Target, the addiction module toxin RelE from Bacilli: MYTLQYFEEAKEDYKKLDGSQRKIIDKGLNKIREQGKLAGAPLKGELQGCRKIKNRKHGLRIVFRPVENSDEVEIMQIIVIGKRERLKVFSDAESRLNSSLSTNVGEENPKN

Starting design, an 88-residue minibinder: SMLREYLKKFVKETEKIKDEKEKERVLNEFLERVKKSEKFKKEILSEFKKDIDLVERFYDLAMVVFDNFEDFENEIINIYLRALRARQ

Folding the sequences together gives this model.
Amino acid sequence: MYTLQYFEEAKEDYKKLDGSQRKIIDKGLNKIREQGKLAGAPLKGELQGCRKIKNRKHGLRIVFRPVENSDEVEIMQIIVIGKRERLKVFSDAESRLNSSLSTNVGEENPKN
Amino acid sequence: SMLREYLKKFVKETEKIKDEKEKERVLNEFLERVKKSEKFKKEILSEFKKDIDLVERFYDLAMVVFDNFEDFENEIINIYLRALRARQ
Repeated sequence: MYTLQYFEEAKEDYKKLDGSQRKIIDKGLNKIREQGKLAGAPLKGELQGCRKIKNRKHGLRIVFRPVENSDEVEIMQIIVIGKRERLKVFSDAESRLNSSLSTNVGEENPKN
Repeated sequence: SMLREYLKKFVKETEKIKDEKEKERVLNEFLERVKKSEKFKKEILSEFKKDIDLVERFYDLAMVVFDNFEDFENEIINIYLRALRARQ
């Protein structure tokens, strides 16, 4: 299983989800924990190195990227957790990556 | 251009389709044509570079079918990101 590290803004994204949206996002986060850099589909060009998890029915997306921590252990950075926000999830991801200092220490979402 | 007006009309008329299965069928047919013709794809992407509002409307309309057209989806995402950057 891979450790997830959340951008601070991604934690705020998660808090805004309603209960049904949260269940869908938790499934996506679990895929990332299980599959790491093989989860989802790659983004290219301006978001090279990132991947996305989608739920077509609900329009929910997770943008993430694999990185190494200081111990050279591969972790999965969760950059954006988006709801029905069209192309905005990708511009948010780009903006957050350009700010680069929003990354928190790796930790899974609390199960409580 | 004539292609841009065609695209605007396509988006407008397809948005009006109330039957979701029919809307998806229409969108899949359009995207299959894009997939089959590199020339058509390049022409569409060229028009998208000129009109970010059209890009946003098209993406919102077609996002439900993009799983089978991920390369084209990426092209659209990058056009959008580059257009936003250029306007700042």

The binder meets RelE with its fourth and fifth helices. The site combines a basic patch (target K52, K54 and R61 on strands, with K44, R56 and R86 in loops), a nonpolar patch (L47, L87 and F90), and the acidic E46 and E94. All structures, gains, losses and ties described here are computed estimates, not measurements.

The first variant combines D71→T and I77→S in helix 5. Binder D71 forms a salt bridge with target K44, and I77 rests against target F90. The variant comes out far behind the starting design in the prediction, with no reliable bound arrangement. Losing the charge pair, the nonpolar contact or both could be responsible.

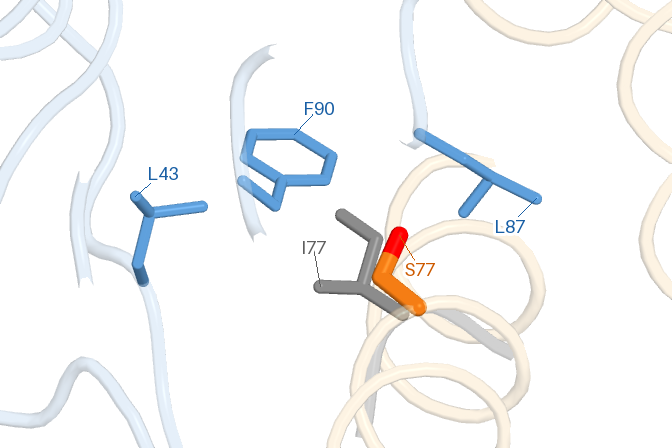
I77→S beside target L43, L87 and F90, with the old side chain gray, the new one orange and target residues blue. Here and below, any dashes link polar atoms that lie close in one sampled model; the description keeps to bonds found in a majority of the models.

Next come E56→Q and E70→P. Binder E56 grazes target L87, while E70 brushes target A41 and K54. The prediction is about level, so the starting design remains the current lead. Q56 settles against L87 and P70 makes no lasting contact, suggesting that neither glutamate contributes much in this pose.

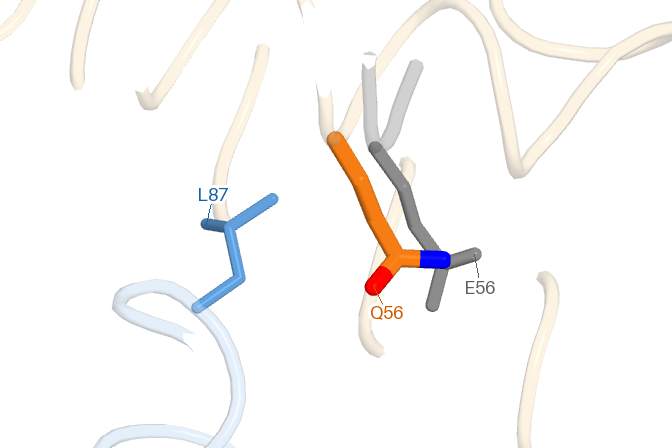
E56→Q beside target L87.

D67→N removes a helix 4 charge that pairs with target K54 and R56. This variant also ties with the current lead and is not kept. Asparagine only skims those residues, so the salt bridges seem dispensable here, perhaps because exposed charges are nearly as well satisfied by water.

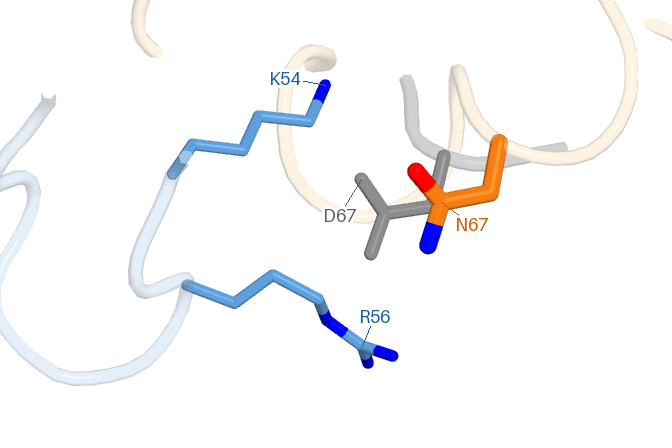
D67→N with target K54 and R56.

E73→V is paired with L81→Q. Binder E73 forms salt bridges with target K52, K54 and R61, and L81 nestles among target E46, L47, F90 and S91. The pair falls far behind in the prediction, and no dependable pose emerges. Valine cannot balance the basic patch and glutamine brings a polar group to a partly nonpolar surface, so either may be at fault.

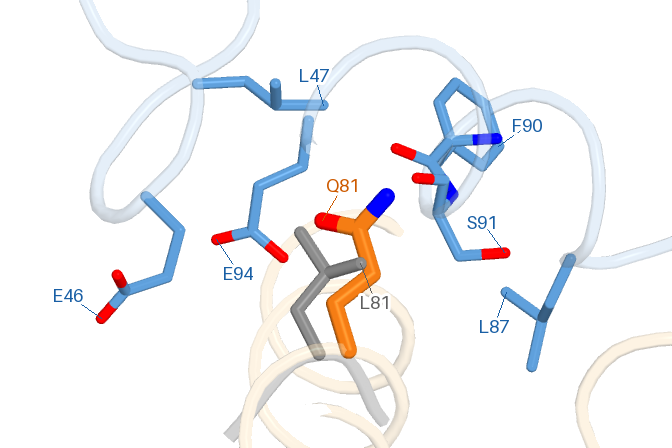
L81→Q, laid onto the earlier design's pose, with target E46, L47, F90 and S91.

F69→K alters a binder loop residue that has no persistent contact with RelE. The predicted standing is essentially unchanged, and the change is dropped. Lysine also stays clear of the target, which probably explains the tolerance.

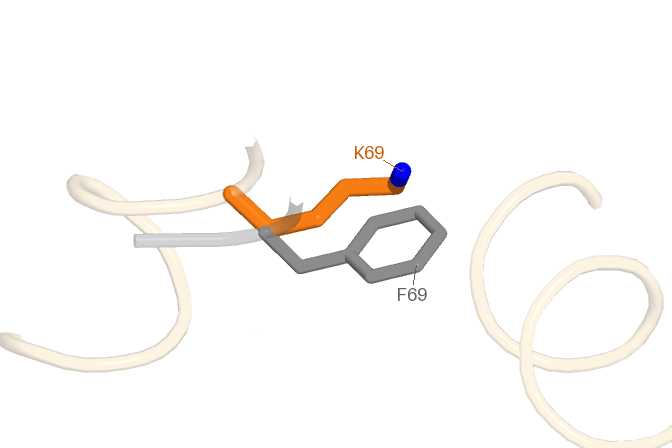
F69→K, with no target residue near enough to be drawn.

The following variant carries V55→Y and N74→S. Binder V55 lies at the fringe of target L87, while N74 leans on target K44 and hydrogen bonds to its backbone. It comes out far behind, and the model cannot place it with confidence. Serine may be too short to reach that backbone, or tyrosine too large for its position.

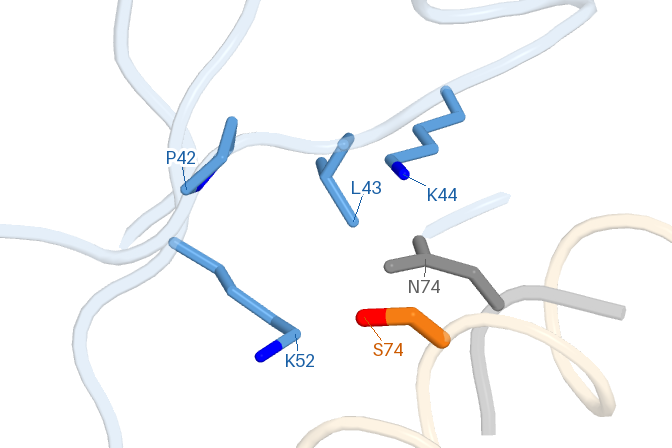
N74→S with target P42, L43, K44 and K52.

I77→V with L81→Q alters the binder's contact with target F90 and the neighboring one around L47. The prediction puts this variant far behind, without a trustworthy complex. L81→Q has now appeared in separate large losses, which casts suspicion on it, although the shorter valine could also matter.

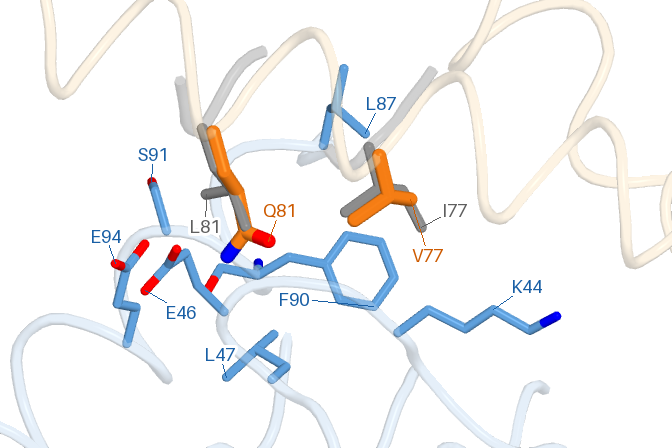
L81→Q and I77→V with target E46, L47, L87 and F90.

F66→L and R85→K are tried together. Binder F66 only brushes target K54, whereas R85 forms salt bridges with target E46 and E94. The variant comes out ahead in the prediction and becomes the current lead. L66 remains marginal and K85 pairs with E46, while binder Y59, V64 and D67 gain close contact with target F90, R56 and K54, respectively. A subtle reseating of helix 4 may explain the gain, but neither change can be credited alone.

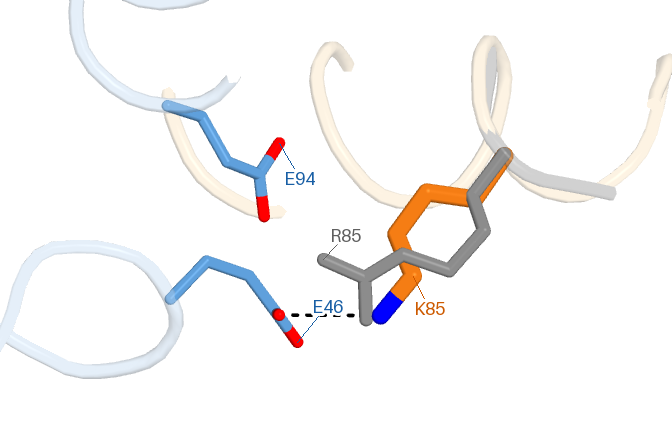
R85→K with target E46 and E94.

E73→Q and N74→I change neighbors in helix 5. In the current lead, E73 pairs with target K52 and K54, and N74 lies against target L43 and K44, bonding to the K44 backbone. The result is a large predicted step back. Q73 hydrogen bonds to K52 but has no salt bridges, and I74 keeps the close contacts without the backbone bond. Binder D71 and N78 also lose their links to K44, suggesting that a snug fit alone cannot replace this polar network.

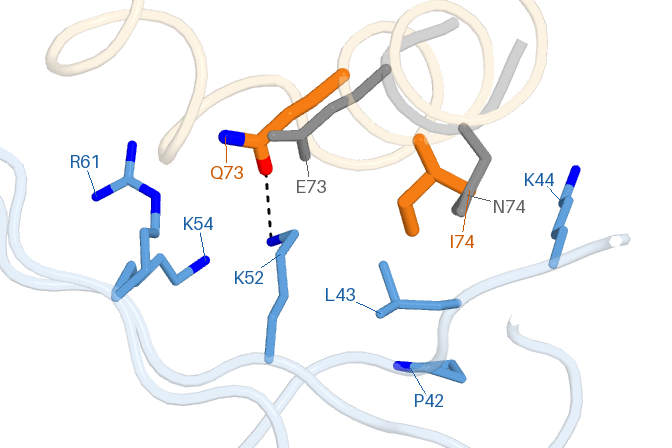
N74→I and E73→Q with target L43, K44, K52 and K54.

V64→A trims a helix 4 side chain that presses against target R56. The prediction places it ahead, and it is carried forward as the current lead. Alanine touches target R56 and R84 only lightly, but binder V65 and D67 gain backbone hydrogen bonds with target R56 and K54, and binder E56 meets target R86. Binder Y59 gives up contacts with target R61 and R86. The smaller side chain probably lets the helix settle differently.

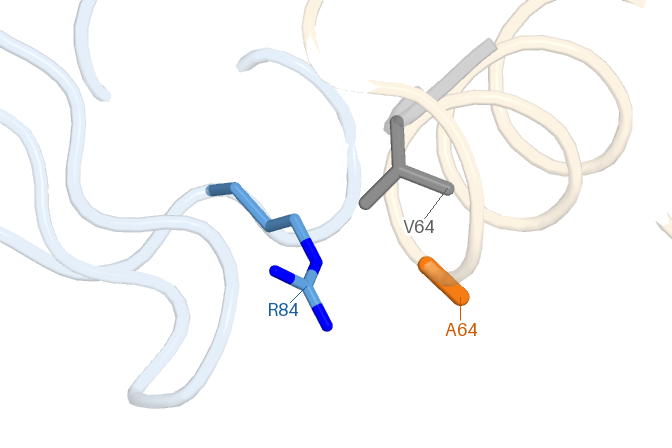
V64→A near target R84, with the old binder laid onto the new pose.

K85→R restores the original arginine, at a point where binder K85 reaches both target E46 and E94. The two designs come out about even, so lysine stays. Arginine makes the same salt bridges, and either positive side chain appears to serve.

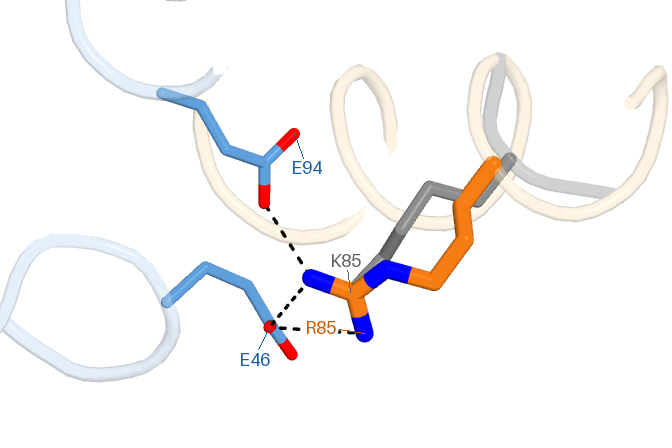
K85→R with target E46 and E94.

V65→H is combined with Y80→E. Binder V65 makes a backbone hydrogen bond with target R56, while Y80 bonds to the backbone of target R86 and lies against L87. This variant trails far behind in the prediction. H65 has no stable contact, and E80 still meets L87 but loses the hydrogen bond. The salt bridges from binder D67 to target R56 and from binder E73 to target K54 also vanish, so the disturbance seems to spread beyond the changed positions.

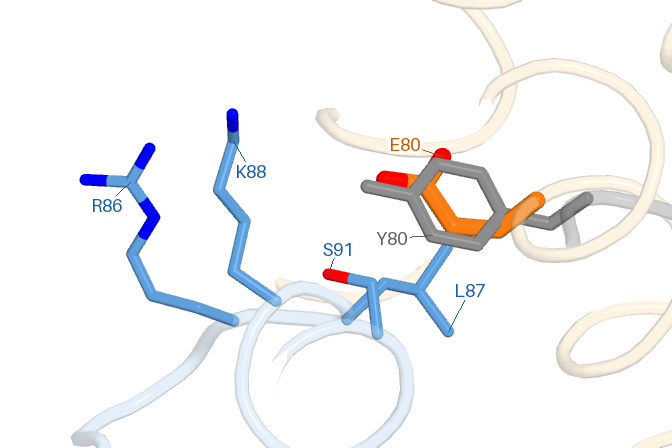
Y80→E with target R86, L87, K88 and S91.

M63→D is accompanied by E70→P. Binder M63 makes a backbone hydrogen bond with target R84, and E70 has no regular partner. The variant moves ahead in the prediction, and both changes enter the current lead. D63 forms salt bridges with target K54 and R61 and a backbone hydrogen bond with K54, while binder D60 takes over the link to R84. P70 stays away from the target. An extra carboxylate at the basic patch is the likelier explanation, though proline could help by stiffening the start of helix 5.

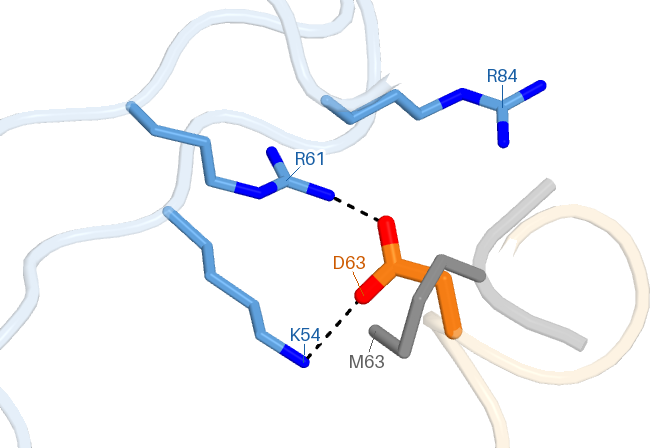
M63→D with target K54, R61 and R84.

D60→E lengthens a binder residue that lies against target E85 and makes hydrogen bonds involving the backbone at target R84 and R86. It comes out behind and is set aside. Glutamate merely grazes R86, and binder E56 and Y80 lose their polar links to that residue. Since the charge is the same, the extra carbon probably spoils the fit against this loop.

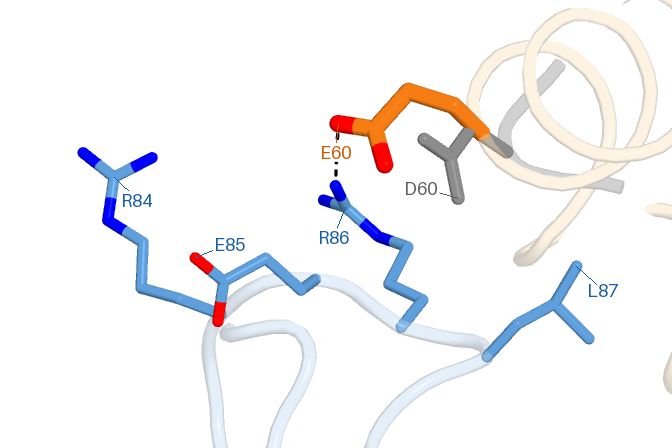
D60→E with target R84, E85, R86 and L87.

Another variant joins E56→R and N74→P. Binder E56 now has a salt bridge with target R86, and N74 bonds to the backbone of target P42 and K44. The prediction leaves it far behind the current lead. The new arginine lies against target L87, and proline touches K44 without either hydrogen bond. Reversing a charge near R86 may be costly, as may placing proline within a helix.

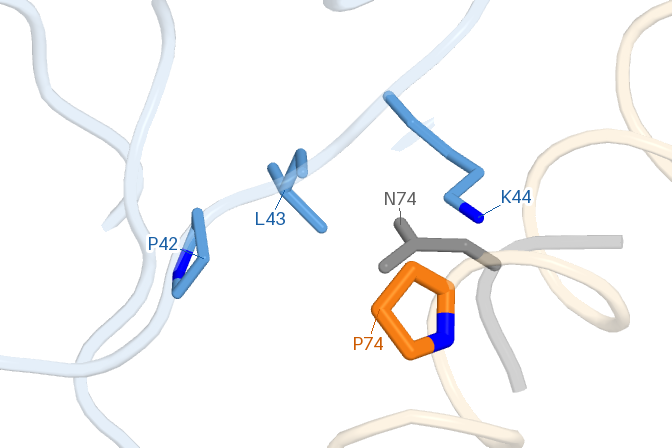
N74→P with target P42, L43 and K44.

N74→L and I77→W replace the binder's amide at the target P42–K44 loop and its isoleucine against target F90. The variant finishes far behind, with no credible docking predicted. Leucine's side chain cannot hydrogen bond, and tryptophan may crowd the interface.

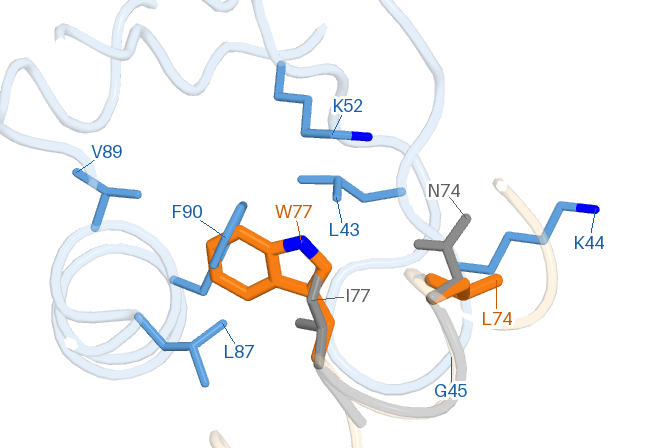
I77→W and N74→L, laid onto the earlier design's pose, with target L43, K44, L87 and F90.

Y59→I is tested with N74→E. Binder Y59 covers target L87 and F90, while N74 holds the backbone of target P42 and K44. This pair also lands far behind, and its binding pose is unresolved. Isoleucine lacks the ring's reach, and glutamate cannot donate hydrogen bonds to backbone carbonyls as asparagine can. Either could account for the loss.

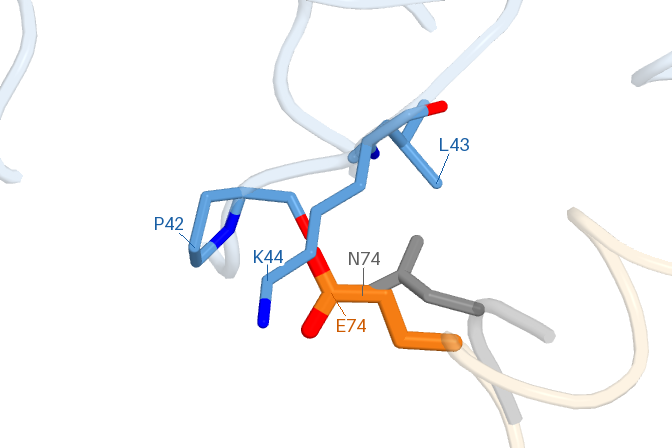
N74→E with target P42, L43 and K44.

The best design overall carries M63→D, V64→A, F66→L, E70→P and R85→K. It comes out far ahead of the start in the prediction, with a confidently modelled interface.

Final design: SMLREYLKKFVKETEKIKDEKEKERVLNEFLERVKKSEKFKKEILSEFKKDIDLVERFYDLADAVLDNFPDFENEIINIYLRALKARQ

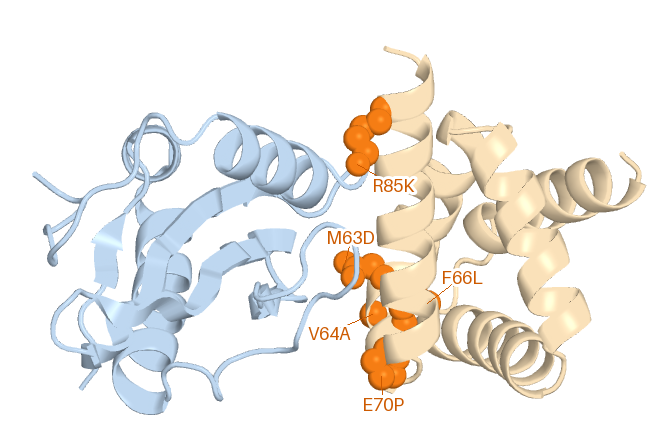
The whole final complex, with the target pale blue, the binder pale orange and side chains that differ from the start as orange spheres.

Against this target, the predictions favor acidic binder residues facing the basic patch: D63 at target K54 and R61, and E73 at target K52 and K54. Binder E56 and D71 add charge pairs with target R86 and K44, while the charge on D67 appears less important. Position 85 can offer lysine or arginine to target E46 and E94.

The favored fit also depends on size. Binder position 60 prefers aspartate to glutamate at the target R84–R86 loop, and position 64 prefers alanine to valine. Binder Y59, I77, Y80 and L81 cover the nonpolar patch of target L47, L87 and F90, and the amides of binder N74 and N78 grip the backbone of the target P42–E46 loop.

The predictions argue against replacing N74, neutralizing E73, putting polar side chains at 77 or 81, or exchanging the tyrosines at 59 and 80. Each of these warnings comes from paired changes, so the individual costs remain uncertain. The most consistent pattern is at binder position 74, where every variant lacking asparagine comes out far behind.